The starting design is a 63-residue minibinder against a GFA family protein from Hyphomicrobiales.

Target sequence: MDTAQNSVQTFAIERTGGCLCGKIRYRVTGDPRVHYCHCDMCRRATGSAFAVLAWLRSAGVSWQSEEPTYRRSSPLAQRGFCRACGTPLTLAYDAAIDEIALHVGTFDNPAELEPQYNHGSAQRLSWVSCGLDLPHRNTEERW

Starting binder sequence: LKFDIDEYEPEVSAILYSIYNEVIENELDDEEIVELHREAFQENLDDVDTLMAADHLYYAIMN

Predicted complex (target, then binder):
């Protein structure tokens, strides 16, 4: 009878995803912080009425293929995408190098990545009803 | 301005107004913009949502 667990091998929570064409694949560990983003910049970056971002520790993201192509979107931030198919994948801020966001739509199983709050609610398009029952947060508690 | 500074809590919005006023009064290069934000947010700079707010404000000013 095992009276002690000598192994730290438990099932790690692991999620996977990638771009539309499959050239970029990733594995992530950890519990993401997920939110809607209704801001104009996120709409333009995705071509969608809103974005949904899953924030993770950078160390928890592993690229199983080539990394995204990165473009600086501002003095503060970079956005990663697949140069072959155009899929937007990441958002990162230079001042918060230990965090990175992945667009929820790039995950293989996004159903368990429910948004917890909204960002940019004042810019939400009036015909978008997503997130209406969730709080708006101007600042976020870290993990 | 296509950005609603008043969307944020008063302490954060006051900082964003300070950044807004500095940016519209000056032609700042990228390093100066980064330093302006660092000084304005100090203890909150590593808060991603605060960084997103600052980033969106800058975008709105420049476009």
């Amino acid at each position: 009878m095992d009276t002690a667990q000598n192994s730290v091998q438990t099932f790690a929570i692991e999620r996977t995803g990638g771009c539309l064409c499959g050239k970029i694949r990733y594995r992530v560990t950890g519990d993401p912080r997920v939110h809607y983003c209704h801001c104009d910049m996120c709409r333009r970056a995705t071509g969608s009425a809103f974005a949904v971002l899953a924030w993770l520790r950078s160390a928890g993201v592993s690229w199983q293929s080539e990394e995204p192509t990165y473009r600086r979107s501002s003095p503060l931030a970079q956005r990663g995408f697949c140069r072959a198919c155009g899929t937007p994948l990441t958002l990162a801020y230079d001042a918060a190098i230990d965090e990175i966001a992945l667009h929820v739509g790039t995950f293989d199983n996004p159903a368990e990545l429910e948004p917890q709050y909204n960002h940019g609610s004042a810019q939400r398009l009036s015909w978008v009803s997503c997130g209406l029952d969730l709080p708006h947060r101007n600042t976020e508690e870290r993990w | 301005l296509k950005f609603d500074i008043d969307e944020y809590e008063p302490e954060v919005s006051a900082i964003l107004y300070s950044i807004y006023n500095e940016v519209i009064e000056n032609e700042l290069d990228d390093e100066e913009i980064v330093e302006l934000h660092r000084e304005a947010f100090q203890e909150n700079l590593d808060d991603v949502d605060t960084l997103m707010a600052a980033d969106h404000l800058y975008y709105a000013i420049m476009n």

All structures and changes in binding here are computed predictions, with nothing measured at the bench.

The binder's third helix makes most of the interface. Its V48, L51 and M52 cover a patch of target strands that includes W55 and Y93, while its D49 hydrogen-bonds to target Y117, D55 to target S74 and Y93, and Y59 to target R44. The second helix leans on the target loop at P75 and L76, and the N-terminal loop reaches target H119 through A122. This design is the first parent sequence, and edits carry forward only when a design ranks above its parent.

## Design 1: D55G

With D55G, predicted affinity decreases. In the parent sequence, this third-helix aspartate lies against target M41, L76 and Y93 and hydrogen-bonds to S74 and Y93. The variant cannot be placed with confidence. Glycine has no side chain for those bonds and may also loosen the helix.

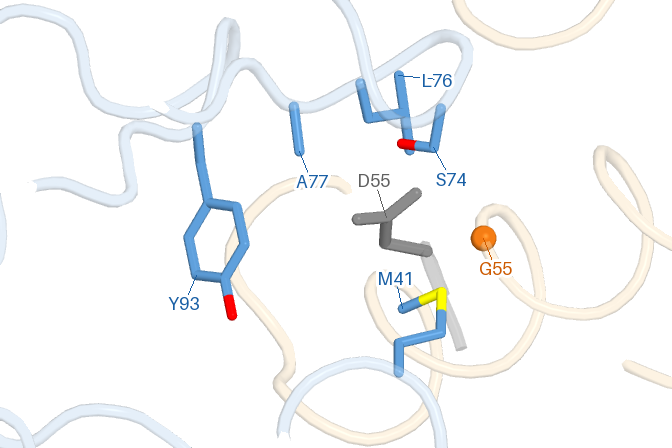
D55G beside target M41, S74, L76 and Y93, with the old side chain gray, the new residue orange and the target's residues blue. Each close-up shows one of several predicted models, with close polar atoms joined by dashes; some don't hold up in repeat predictions, and the text doesn't count them.

## Design 2: M52V and Y58R

M52V with Y58R, both in the third helix, leaves the ranking about level. Methionine reaches target H35, W55, Y93 and H119, whereas the shorter valine meets L76 and Y93. Binder R58 rests on target P75 as the tyrosine does. The binder shifts, and new contacts such as its L51 on target L76 may offset the losses.

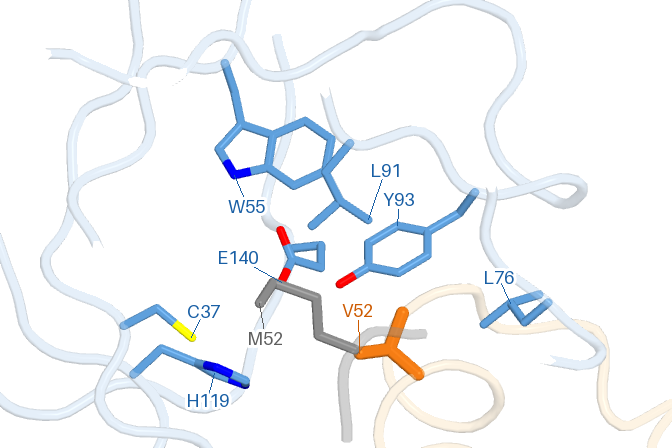
M52V among target W55, L76, Y93 and H119.

## Design 3: E7G and E9S

E7G and E9S leave predicted affinity essentially unchanged. In the N-terminal loop, E7 gives up hydrogen bonds to the backbone of target G120 and S121, and the glycine backbone bonds to target N138 instead. Binder S9 only grazes N138, where E9 sits closely. Neither glutamate seems essential in this parent.

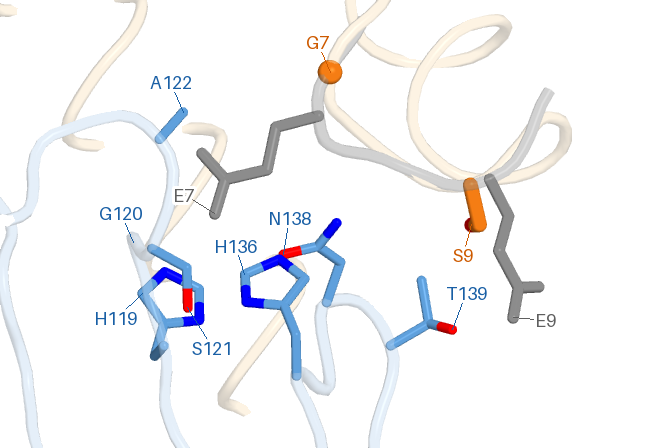
E7G and E9S near target G120, S121, A122 and N138.

## Design 4: D47N and D55Q

Combining D47N and D55Q makes predicted affinity fall sharply, and no reliable pose emerges. Binder D47, in a loop, hardly meets target R142, so suspicion falls on position 55. Glutamine is longer than aspartate and uncharged, and may fit the hydroxyls of target S74 and Y93 poorly.

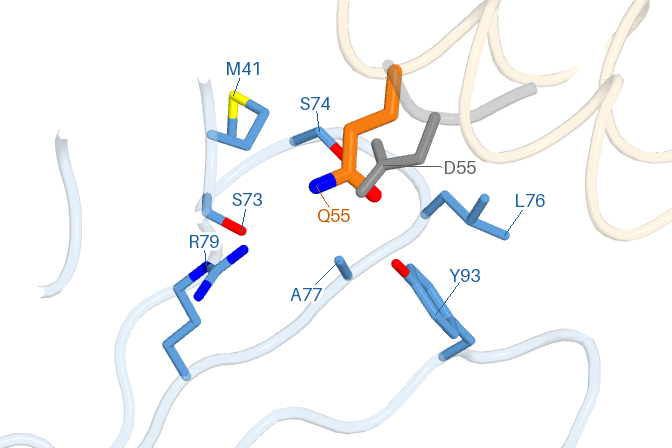
D55Q beside target M41, S74, L76 and Y93.

## Design 5: Y8T and D30L

The design with Y8T and D30L ranks lower. In the parent sequence, loop residue Y8 hydrogen-bonds to target H119, and D30 of the second helix touches target P75. Threonine probably lacks the tyrosine's reach, but the variant's placement is uncertain and either edit could be responsible.

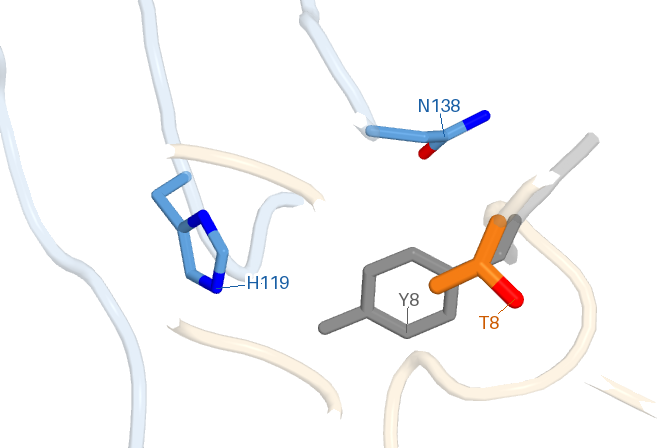
Y8T near target H119 and N138, with the variant laid onto the earlier design's pose.

## Design 6: R38K and L45R

With R38K and L45R, the modelled interaction gets much stronger, and this becomes the parent sequence. In the second helix, K38 settles on target L76, whereas R38 has no steady partner. Loop residue R45 keeps leucine's contact with target A95.

Elsewhere, binder E9 gains a salt bridge to target R137 and binder F41 meets target L76, although binder D55 loses its L76 contact and its hydrogen bond to target Y93. The gain may come from this wider adjustment, and neither edit can be credited alone.

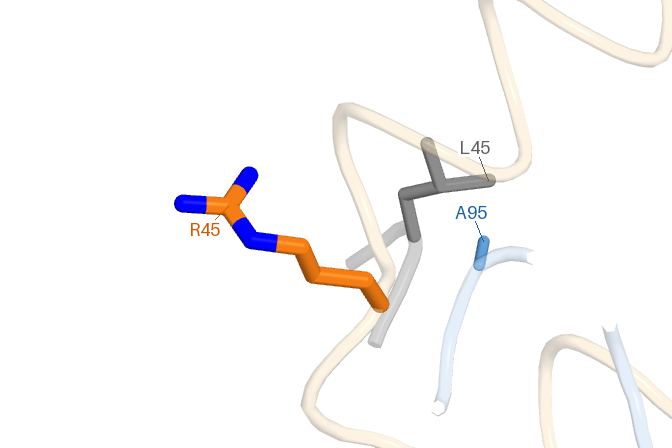
L45R next to target A95.

## Design 7: D49S and L51R

D49S with L51R decreases predicted affinity greatly. In the parent's third helix, D49 hydrogen-bonds to target Y117 and L51 lies on target Y93. Serine may be too short for that bond, and arginine brings charge to a hydrophobic contact. With no dependable pose, both explanations are tentative.

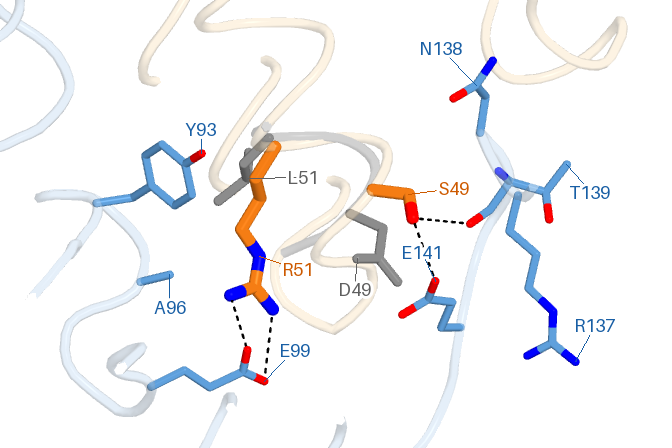
D49S and L51R near target Y93, A96, E99 and R137.

## Design 8: E7K and V34N

Predicted affinity falls with E7K and V34N. Binder K7 still touches target A122 but lacks glutamate's hydrogen bonds to the backbone of G120 through A122. In the second helix, N34 replaces valine's packing against target P75 with hydrogen bonds to that residue's backbone and to target D94. The binder moves and its E9 loses the salt bridge to target R137, which may outweigh the new bonds.

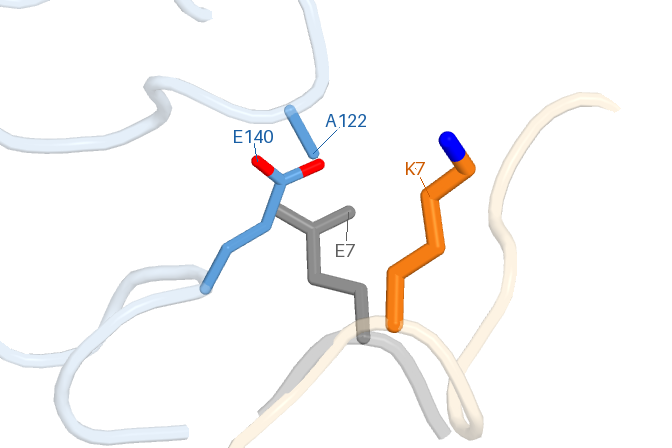
E7K near target A122 and E140, with the old binder laid onto the new pose.

## Design 9: F41M and M52E

F41M and M52E weaken the modelled interaction. Methionine at binder position 41 keeps target L76 and Y93 but loses A95. Binder E52 hydrogen-bonds to target H35 and stays against Y93 and H119, but leaves W55. A carboxylate is probably costly to bury in this aromatic patch, though the two edits are not separated.

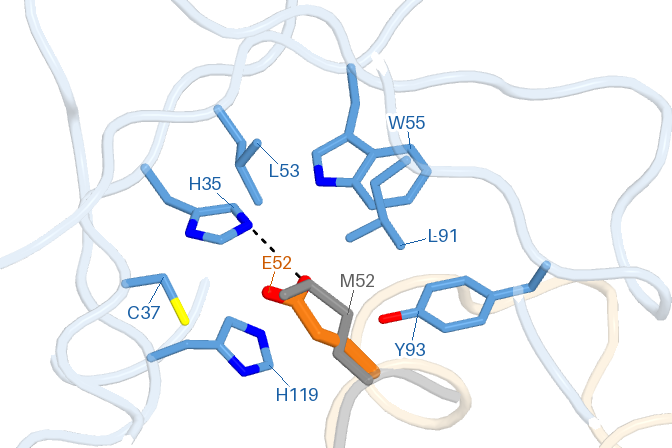
M52E among target H35, W55, Y93 and H119.

## Design 10: E9D and F41K

E9D together with F41K ranks far lower, and the binder has no well-defined placement. In the parent sequence, E9 pairs with target R137, while F41 of the second helix covers target L76, Y93 and A95. Aspartate preserves the loop's charge, so lysine against that largely nonpolar surface looks the likelier problem.

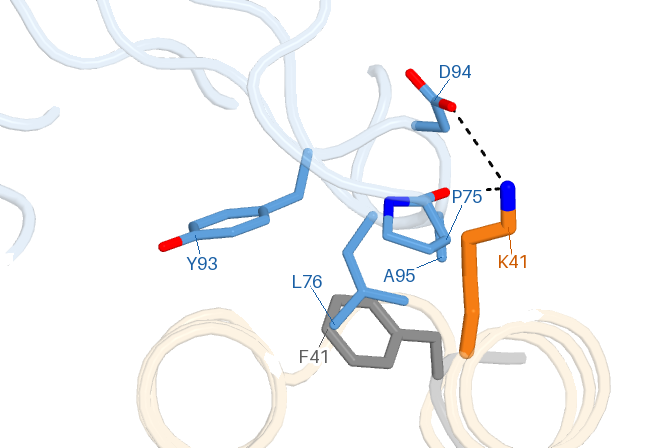
F41K beside target L76, Y93 and A95.

## Design 11: H37L and H56E

Predicted affinity increases with H37L and H56E, and both carry forward. Binder L37 rests on target L76, as histidine does. In the third helix, H56 contacts target C39 and M41 and hydrogen-bonds to D40 and Q123; E56 keeps C39 and bonds to target H119 instead. That histidine may be a better partner, since it can donate a hydrogen bond to a carboxylate.

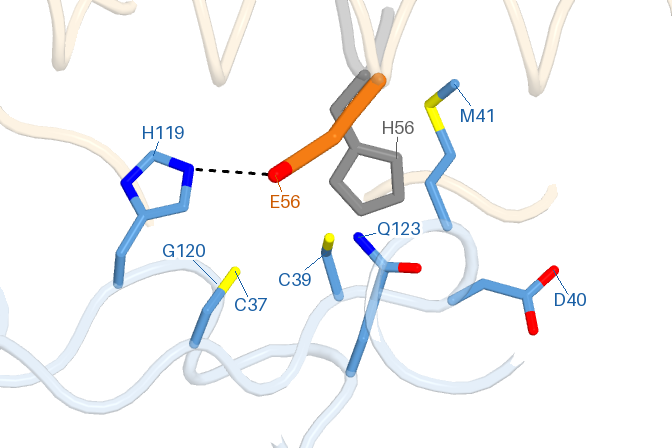
H56E among target C39, D40, M41, H119 and Q123.

## Design 12: E7K and D49I

With E7K and D49I, the modelled interaction gets much weaker, and no trustworthy pose remains. The parent's E7 touches target A122, and its D49 hydrogen-bonds to target Y117, which isoleucine's side chain cannot do. Losing that bond is a plausible cause, though E7K also appears in the lower-ranked design 8.

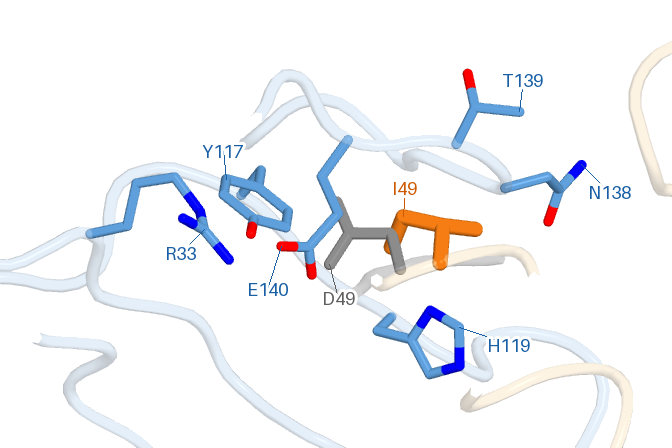
D49I near target R33, Y117 and H119.

## Design 13: D49E

D49E alone lowers predicted affinity. Glutamate lies against target Y117 and R137 but no longer makes aspartate's hydrogen bond to Y117. Because the charge is unchanged, this position appears to depend on side-chain length to place its carboxylate.

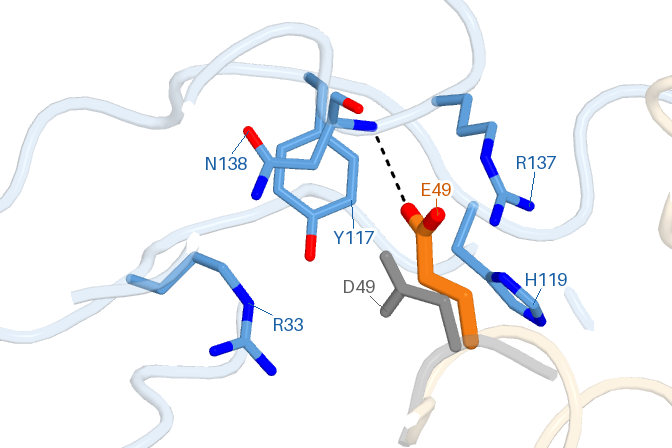
D49E beside target Y117 and R137.

## Design 14: F41A

F41A ranks higher and joins the parent sequence. Phenylalanine presses on target L76, Y93 and A95, while alanine scarcely reaches L76 and A95. Meanwhile, binder D55 regains its contact with target L76 and its hydrogen bond to Y93. Removing the bulky ring may let the third helix seat better.

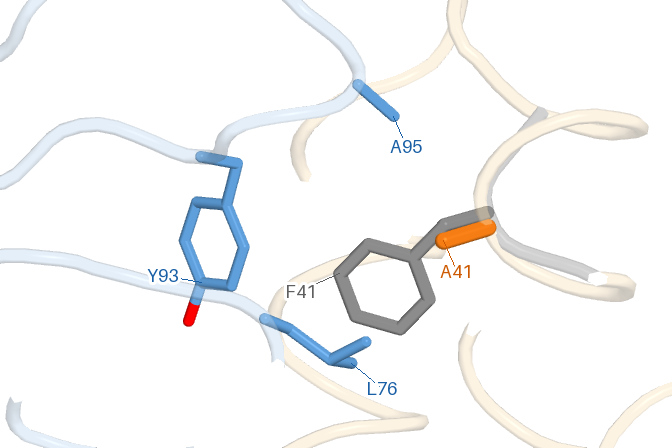
F41A facing target L76, Y93 and A95.

## Design 15: L37H

The reversion L37H makes no appreciable difference to predicted affinity, so leucine stays. Histidine sits against target L76, which leucine now only skims. This tolerance in the second helix suggests that H56E supplies the gain in design 11, although the parent has changed since.

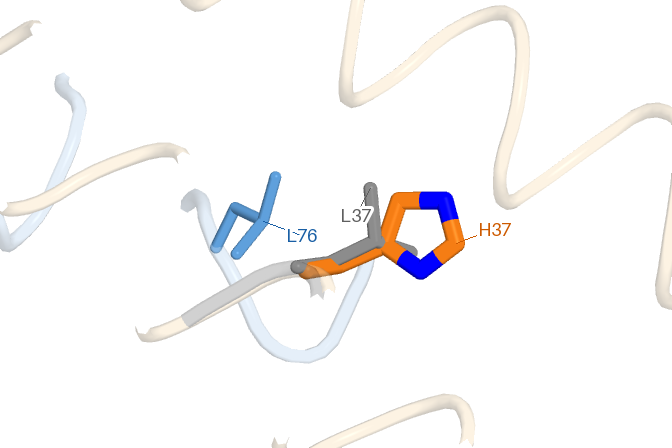
L37H next to target L76.

## Design 16: E7G and A54I

With E7G and A54I, predicted affinity rises, and both edits are kept. Glycine drops glutamate's hydrogen bonds to the backbone of target S121 and A122, retaining only a faint contact with A122. In the third helix, I54 is as marginal against target L76 as alanine is. The contacts do not explain the gain, though binder Y58 does pick up target S74.

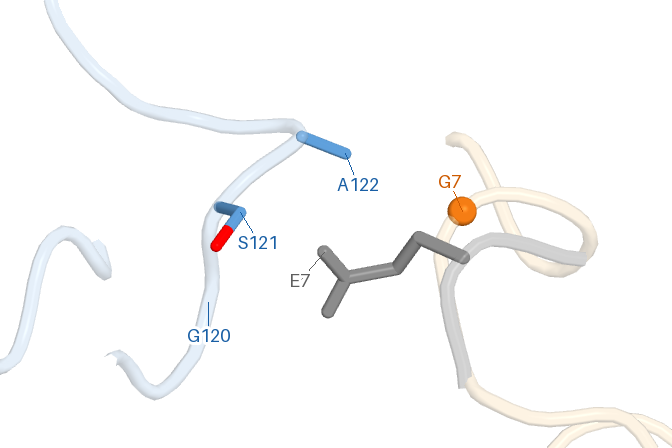
E7G beside target G120, S121 and A122.

## Design 17: E9D

E9D on its own ranks about the same and is not kept. Both acids lie against target R137 and form a salt bridge with it, perhaps because the binder's loop absorbs the difference in length. This points further toward F41K as the cause of the drop in design 10.

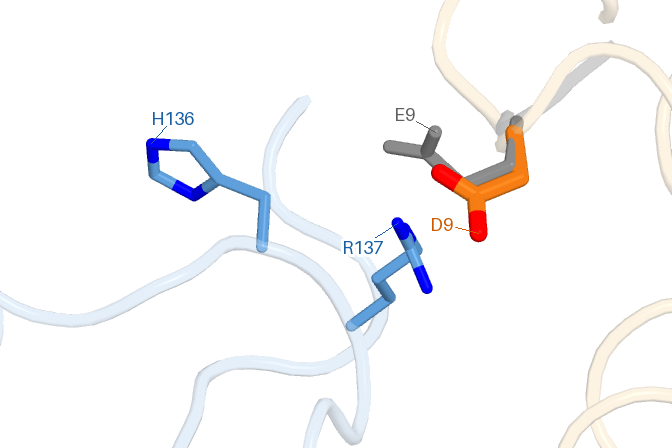
E9D near target H136 and R137.

## Design 18: Y8R and D55S

Predicted affinity falls steeply with Y8R and D55S. Binder position 8 only brushes target H119 and Q123 with either side chain. Binder S55 keeps the hydrogen bond to target S74 and still touches Y93, but loses the Y93 bond and the contacts with M41 and L76. Binder M52 also leaves target W55. Serine seems unable to bridge the two hydroxyls as aspartate does.

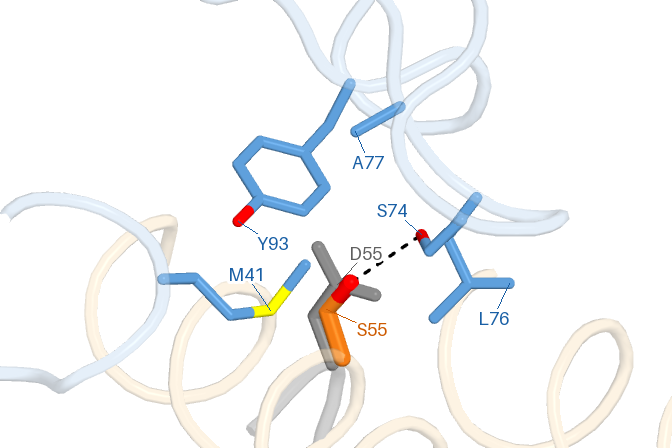
D55S beside target M41, S74, L76 and Y93.

## Design 19: F3L and V34A

F3L and V34A leave the modelled interaction about as strong, and the parent sequence stands. Loop residue L3 meets target Q123 more closely than phenylalanine does, and A34 keeps valine's contact with target P75. A small nonpolar side chain seems sufficient against that proline.

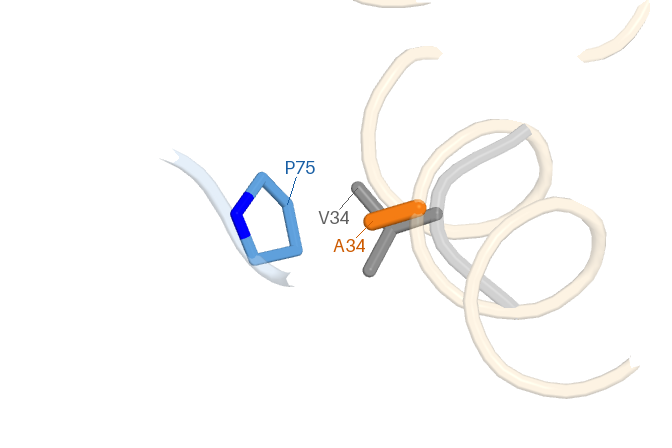
V34A next to target P75.

## The best design and what the target favors

Design 16 is the best overall and ranks far above the start, carrying E7G, H37L, R38K, F41A, L45R, A54I and H56E. Its interface is predicted with confidence.

Final binder sequence: LKFDIDGYEPEVSAILYSIYNEVIENELDDEEIVELLKEAAQENRDDVDTLMAIDELYYAIMN

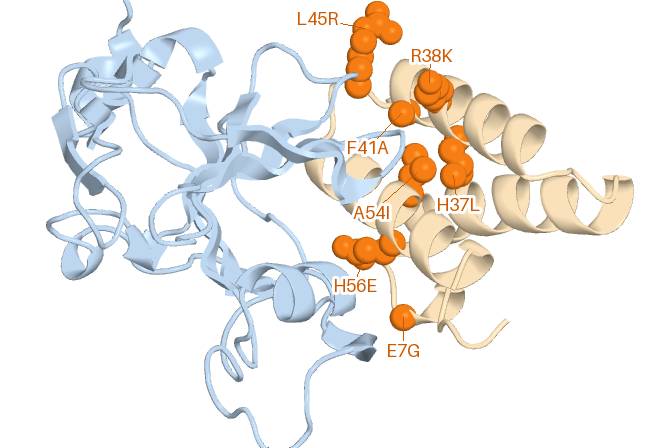
The final complex, with the target pale blue, the binder pale orange and side chains that differ from the start as orange spheres.

The predictions favor an interface carried by the binder's third helix, with two precisely placed aspartates: D49 bonding to target Y117, and D55 bridging target S74 and Y93. Every design that replaces either ranks lower. Nearby, they favor nonpolar side chains at binder positions 48, 51 and 52 over target W55 and Y93, and probably glutamate at 56 facing target H119. Binder Y59 bonds to target R44 but is untested.

In the second helix, alanine is preferred to phenylalanine at 41, while positions 34 and 37 accept some variation against target P75 and L76. Binder K38 with R45, and G7 with I54, are supported only as pairs. Either acid at binder position 9 suits target R137.

The predictions argue against altering the two aspartates, even by lengthening D49 to glutamate. Less firmly, since the evidence comes from paired edits, they also disfavor lysine at binder position 7 and charges at 41, 51 or 52, which face the target's nonpolar and aromatic surface.